The starting design was a nanobody modelled against an RNA-binding S4 domain-containing protein from a candidate division Zixibacteria bacterium. It sat with all three CDRs on a patch made of a helix and the neighboring loops. None of the designs here was made or assayed, so the structures and the effects on binding are all computed.

Target sequence: MRLDDFLSTVGLIKRRTVAKEMALGGLIKINNNRAKPAHDVKVGDIISISGSHPVTVEITAVPTGNVSKEARSSYFKIV

Starting nanobody: EVQLVESGGGLVQPGGSLRLSCAASGFTISLDYMSWVRQAPGKGLEWIGRIGLLGGTEYNPSLKSLVTISRDNSKNTLYLQMNSLRAEDTATYYCARENLYKYISDDDFDIWGQGTTVTVSS

The two are predicted to dock like this:
Amino acid sequence: MRLDDFLSTVGLIKRRTVAKEMALGGLIKINNNRAKPAHDVKVGDIISISGSHPVTVEITAVPTGNVSKEARSSYFKIV
Amino acid sequence: EVQLVESGGGLVQPGGSLRLSCAASGFTISLDYMSWVRQAPGKGLEWIGRIGLLGGTEYNPSLKSLVTISRDNSKNTLYLQMNSLRAEDTATYYCARENLYKYISDDDFDIWGQGTTVTVSS
């Protein structure tokens, strides 16, 4: 699953287009490296999101379909 | 202390132009999505448009021909240029920071300014 798709699907970022722009602007890192929007994510990846609300998360599961609002936090934990 | 302060409102004649300013403090506007929103007397909120991280703009289709959103990153200031103003453009104009993080809140905006009032009248 693409990084930009993951971020929007699990509700970390509002929309996929926003997640894409944040990655292109250098605001998103995976395992301390700048990440492209198309980067395939995996369980155990550490995502750092910079900006006005900086947050770092660990991927705990990768969704295979739509994610309900209640299930969002099943896919990441804040570290 | 995150703050947005709008200015530049006032009385303007129909057909006139006006530029509103929104000074931000406590955060860097070029790292966020910023919007302009207005509220005419007795009406609900109407979204005008936004400017994103890479400087791209998006507008309410009904207002697109009348408005231009820009920013000056060195002054941490957002602008709204309005042209060909009509009486129906009379409103309080707000700048707002978009909430980009749905896991925190479902609200569309997390910080609002106090607003600046524009009156279009002869």

Residues are numbered sequentially along each chain, not by an antibody scheme. In CDR1, Asp32 hydrogen-bonded to target Ser52, while Tyr33 lay on target Val18 and hydrogen-bonded to Glu21. CDR2 set Leu53 against target Met22 and Leu27, and Leu54 against Glu21. CDR3 paired its backbone with that of target Gly11 and Lys14, laid Tyr101 and Tyr103 on largely hydrophobic surface, and formed salt bridges from Glu98 to target Lys14 and from Asp106 to target Lys69.

The first round put tyrosine in place of Glu98 in CDR3, and the calculation disfavored it. The glutamate had paired with target Lys14, whereas the tyrosine variant could not be placed on the target with confidence. Either the lost charge or the added bulk could have been responsible, and this round alone could not separate them.

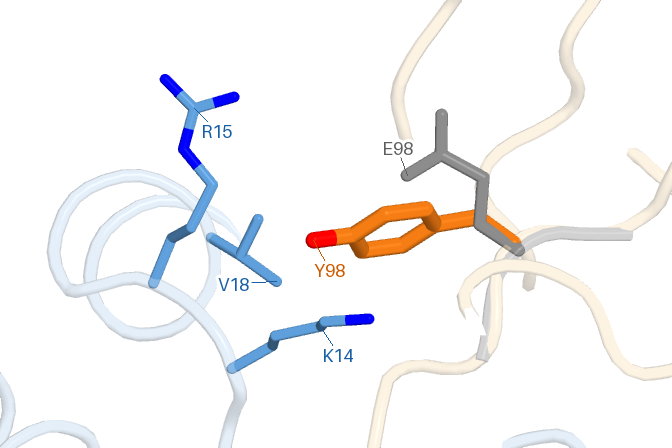
Tyrosine (orange) in place of binder Glu98 (gray), with target Lys14, Arg15 and Val18 in blue. These views use one predicted model apiece and draw its polar contacts as dashes; the text counts only contacts that most of the models share.

Tyrosine in place of Asp32, in CDR1, was computed to be highly unfavorable. The aspartate had hydrogen-bonded to target Ser52, and the mutant gave no reliable binding mode. A large ring may simply not fit where a short polar side chain met this target loop.

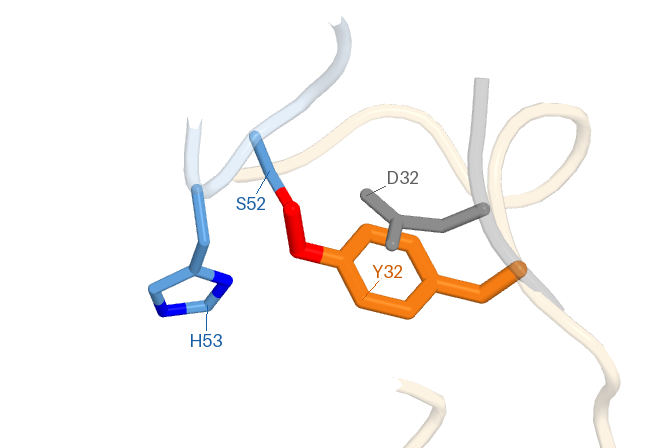
Tyrosine in place of binder Asp32, with target Ser52 and His53.

With isoleucine in place of Leu53 in CDR2, the design was expected to be a stronger binder, and it became the current lead. Both isomers rested on target Met22 and Leu27, but the neighboring binder Leu54 now reached target Leu24 as well. Branching closer to the backbone may have settled CDR2 more snugly against the helix while keeping its hydrophobic character.

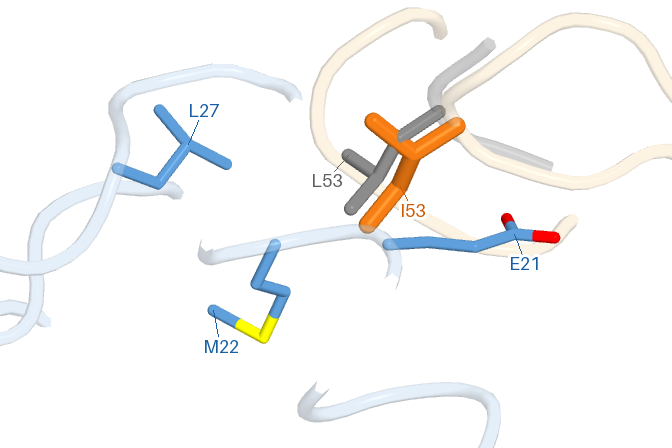
Isoleucine in place of binder Leu53, with target Glu21, Met22 and Leu27.

Next came valine in place of Tyr103 in CDR3, which was computed to be unfavorable. Valine kept the main-chain hydrogen bond to target Gly11 and the contact with Leu12, but lost the tyrosine's contact with target Val55. It was probably too short to span that hydrophobic surface.

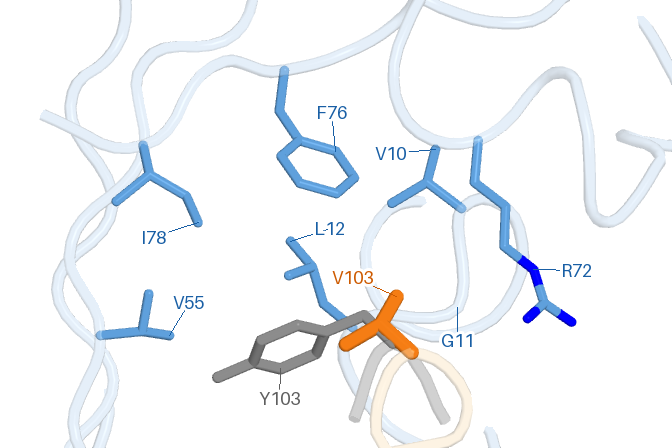
Valine in place of binder Tyr103, with target residues including Gly11, Leu12, Val55 and Phe76.

Tryptophan in place of Tyr101, in the same loop, was disfavored by the calculation. The indole retained the tyrosine's contacts with target Ile13, Met22 and His53 and added Ile49, and binder Glu98 gained a salt bridge to target Arg15. However, binder Ile53 came off target Met22. The larger ring may have made room for itself at the expense of CDR2, which shared that methionine.

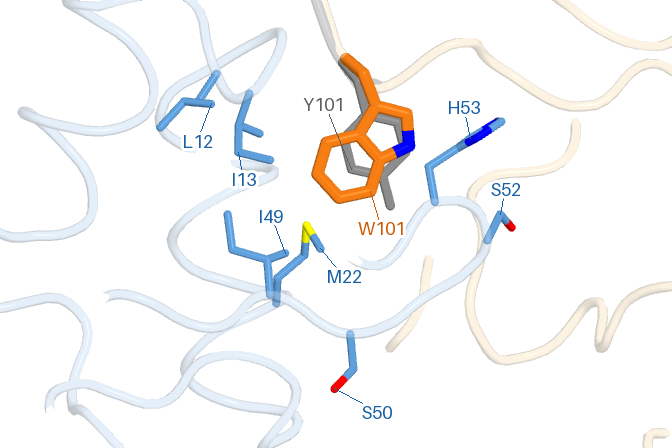
Tryptophan in place of binder Tyr101, with target residues including Ile13, Met22, Ile49 and His53.

In CDR1, asparagine in place of Leu31 was computed to be favorable, and it joined Ile53 in the current lead. Asparagine lay against target Leu27 just as leucine had, and the new feature was a hydrogen bond from the backbone of binder Ile53 to target Glu21. The benefit may therefore have been indirect, with a more polar residue letting the adjacent CDR2 sit better.

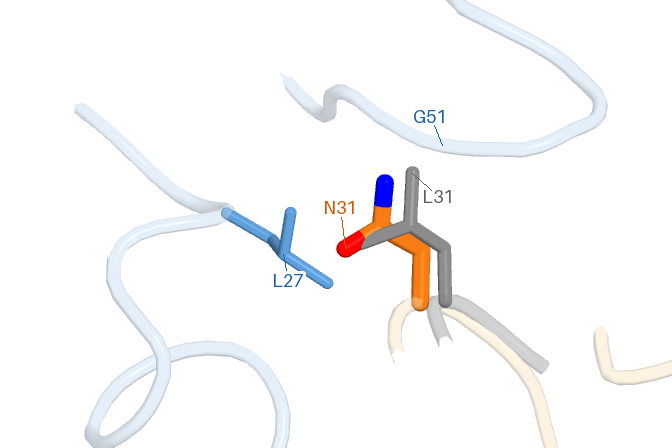
Asparagine in place of binder Leu31, with target Leu27 and Gly51.

Tyrosine in place of Lys102 in CDR3 gave a design expected to be a weaker binder. The tyrosine preserved the main-chain bond to target Gly11 and the packing against Gly11 and Lys14, and it also reached Arg72. Binder Tyr103 gained contacts with target His53 and Val55, and binder Asp107 a backbone hydrogen bond to Lys14, while the salt bridge from binder Glu98 to Lys14 disappeared. With so much gained, the contacts did not readily explain the result.

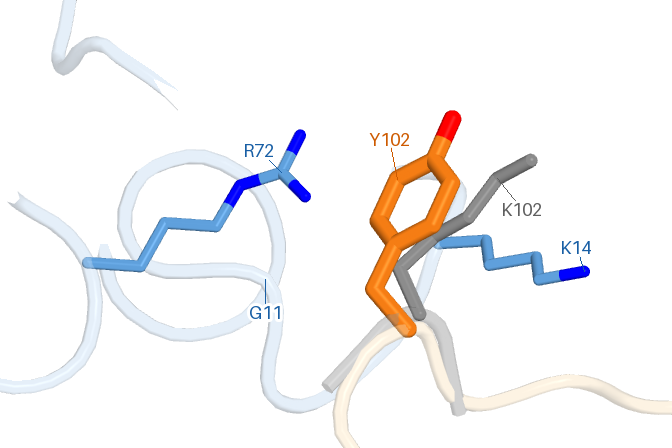
Tyrosine in place of binder Lys102, with target Gly11, Lys14 and Arg72.

The next round put lysine in place of Gly52 in CDR2. The calculation favored it, and it was carried forward with Asn31 and Ile53. Glycine had only grazed target Glu21, whereas lysine lay against it, and binder Tyr33 went from hydrogen bonding with that glutamate to packing against it. A positive charge suits an acidic neighbor, but no salt bridge appeared in this model, so filling the space beside Glu21 may have mattered as much.

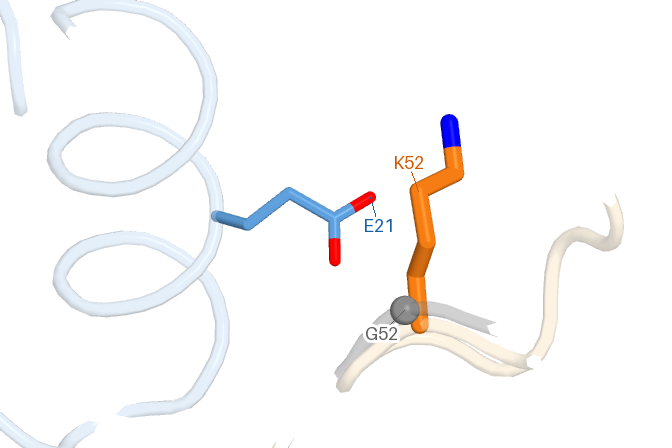
Lysine in place of binder Gly52, with target Glu21.

One position along, lysine in place of Ile53 was strongly disfavored. Isoleucine had covered target Met22 while its backbone bonded to Glu21, and with lysine no trustworthy pose emerged. The likely problem was the cost of bringing a charge onto a hydrophobic patch.

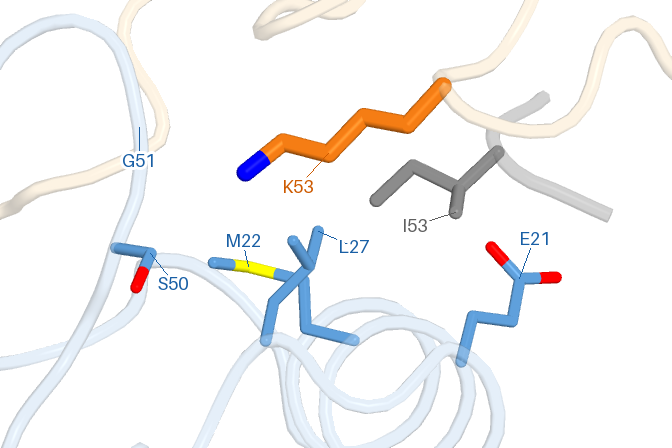
Lysine in place of binder Ile53, with target residues including Glu21, Met22 and Leu27.

Lysine in place of Asn31 in CDR1 was computed to be about neutral, so the current lead kept its asparagine. The contact with target Leu27 persisted, although a hydrogen bond that the lead made from binder Arg97 to target Ser52 was lost. This position seemed to accept polar side chains of quite different lengths.

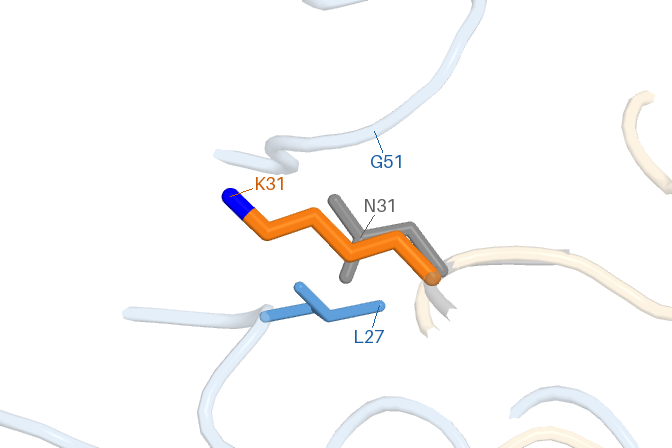
Lysine in place of binder Asn31, with target Leu27 and Gly51.

With glycine in place of Leu54 in CDR2, the nanobody was expected to be a weaker binder. Leucine had leaned on target Glu21 and Leu24 and bonded to Glu21 through its backbone, while glycine hardly met the glutamate. The backbone bond from binder Ile53 to Glu21 went too, as did the bond from binder Arg97 to target Ser52. Glu21 instead took a salt bridge from binder Lys52 and a hydrogen bond from binder Tyr33, which apparently could not make up for a less well packed, more flexible loop.

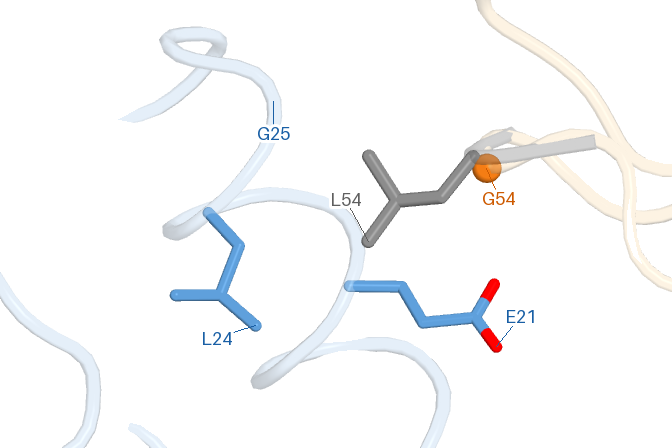
Glycine in place of binder Leu54, with target Glu21, Leu24 and Gly25.

Asparagine in place of Ile104 in CDR3 was computed to be unfavorable. Isoleucine had rested against target His53, which asparagine only brushed. Binder Tyr103 gained a hydrogen bond to the His53 backbone, and binder Asp108 replaced Glu98 as the partner of target Lys14. Losing nonpolar cover over the histidine ring was the most plausible cost.

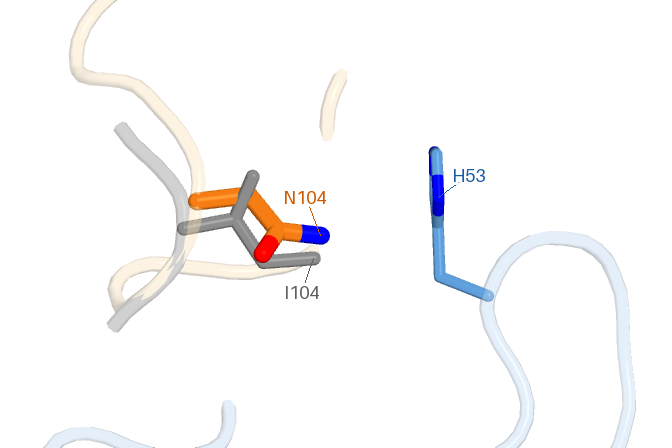
Asparagine in place of binder Ile104, with target His53.

Glutamine in place of Glu98 left predicted binding essentially unchanged, and the mutation was not kept. The salt bridge to target Lys14 vanished and glutamine found no lasting contact, but the backbones of binder Asp106 and Asp107 took up the lysine, and binder Ile53 touched target Leu27. The charge thus looked dispensable, which suggested that the earlier tyrosine had suffered from its size or shape.

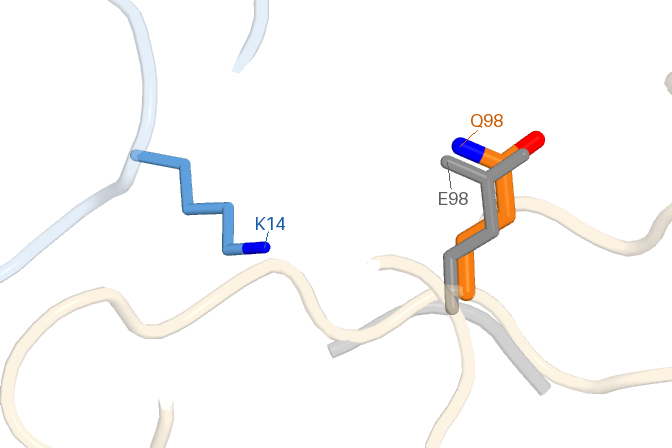
Glutamine in place of binder Glu98, with target Lys14.

Farther along CDR3, tryptophan in place of Asp106 was disfavored by the calculation. In the current lead the aspartate made only glancing contact with target Lys69, and the indole packed against that lysine. Binder Ile53 picked up target Leu27, and target Lys14 again switched from binder Glu98 to Asp108. These contacts gave no clear cause, though an acid may suit this basic edge better than a large hydrophobic ring.

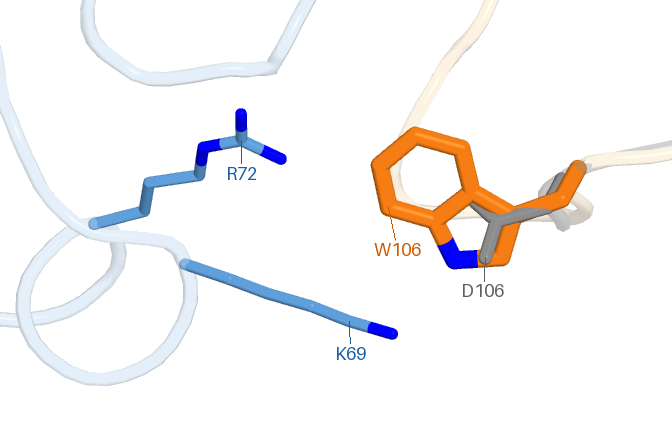
Tryptophan in place of binder Asp106, with target Lys69 and Arg72.

Serine in place of Lys102 was neither favored nor disfavored, and the lysine stayed. Serine kept the packing against target Gly11 and Lys14 and removed a positive charge from beside target Arg72. Lys14 traded its salt bridge with binder Glu98 for the backbones of Asp106 and Asp107, and binder Tyr103 bonded to the main chain of target His53. The long side chain appeared to bring little net benefit.

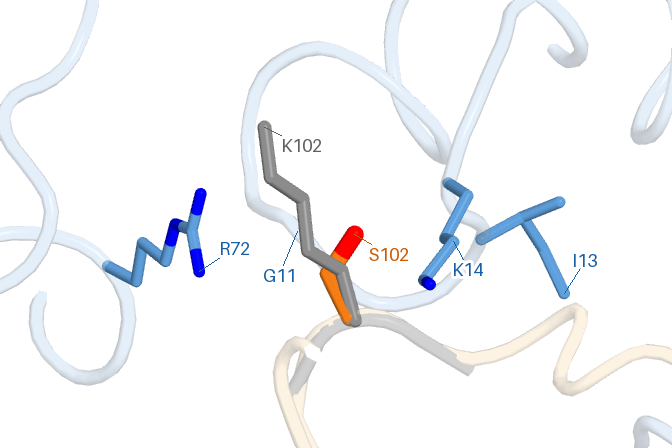
Serine in place of binder Lys102, with target Gly11, Ile13, Lys14 and Arg72.

Tyrosine in place of Lys102 was then tried on the lead that now carried Lys52, and was computed to be unfavorable here too. It exchanged the like-charge approach to target Arg72 for packing and restored the main-chain bond to Gly11. Binder Tyr33, Arg97 and Tyr103 gained interactions, while Glu98 lost target Lys14. Serine had lost that same salt bridge without penalty, so the ring itself may have carried a cost that the contacts did not reveal.

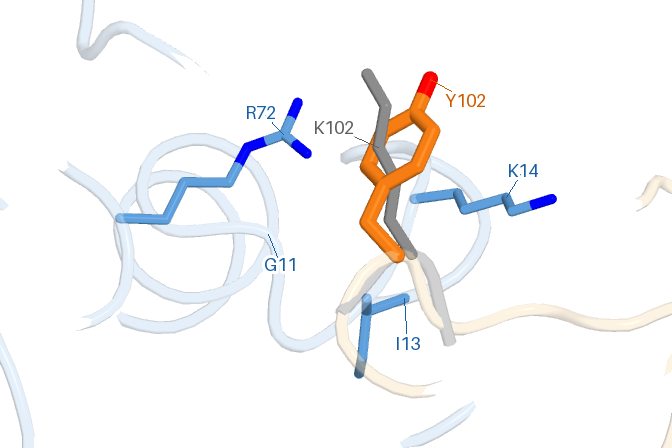
Tyrosine in place of binder Lys102, with target Gly11, Ile13, Lys14 and Arg72.

Tyrosine in place of Ile53 in CDR2 produced a design expected to be a much weaker binder. The residue gave up target Met22 and its backbone bond to Glu21, lying instead across Glu21, Gly25 and Leu27 and hydrogen-bonding to the Gly25 backbone. Binder Asn31, Leu54 and Arg97 lost their respective contacts with target Leu27, Leu24 and Ser52. The ring was probably too large for the isoleucine's place and disturbed the surrounding loops.

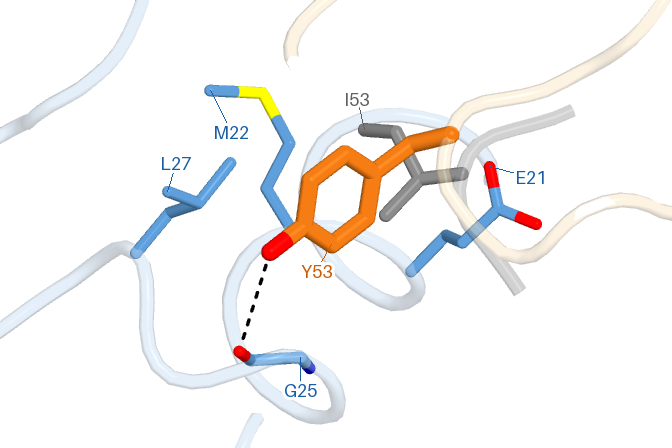
Tyrosine in place of binder Ile53, with target Glu21, Met22, Gly25 and Leu27.

The best design overall carried asparagine in place of Leu31, lysine in place of Gly52 and isoleucine in place of Leu53. Its interface was modelled with confidence, and it was expected to be a far stronger binder than the starting nanobody.

Final nanobody: EVQLVESGGGLVQPGGSLRLSCAASGFTISNDYMSWVRQAPGKGLEWIGRIKILGGTEYNPSLKSLVTISRDNSKNTLYLQMNSLRAEDTATYYCARENLYKYISDDDFDIWGQGTTVTVSS

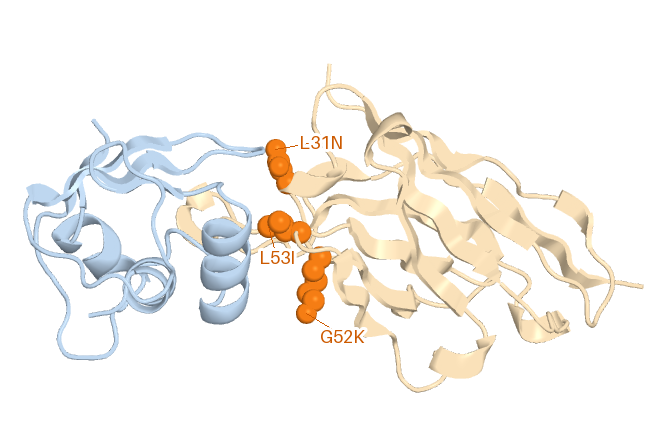
The whole final complex, with the target in pale blue, the binder in pale orange and the side chains of Asn31, Lys52 and Ile53 as orange spheres.

Against this target, the predictions favored a CDR2 fitted closely to the helix around Glu21. That meant a lysine at binder position 52 lying against the glutamate, a compact branched hydrophobe at 53 on target Met22, and a leucine at 54 reaching target Leu24, with the backbones of 53 and 54 bonding to Glu21. In CDR1 they favored a polar residue at 31 and the short aspartate at 32 facing target Ser52. In CDR3 they favored keeping the backbone paired with target Gly11 and Lys14, with tyrosine at 101 over target Ile13 and Met22, tyrosine at 103 spanning target Leu12 and Val55, and isoleucine at 104 on target His53.

The charges at binder positions 98 and 102 could be given up for glutamine and serine, respectively, at little predicted cost. The calculations argued against trimming the side chains at 54, 103 and 104, placing a positive charge at 53, and introducing bulkier aromatic residues at 32, 53, 98, 101, 102 or 106, even where the new ring touched more of the target.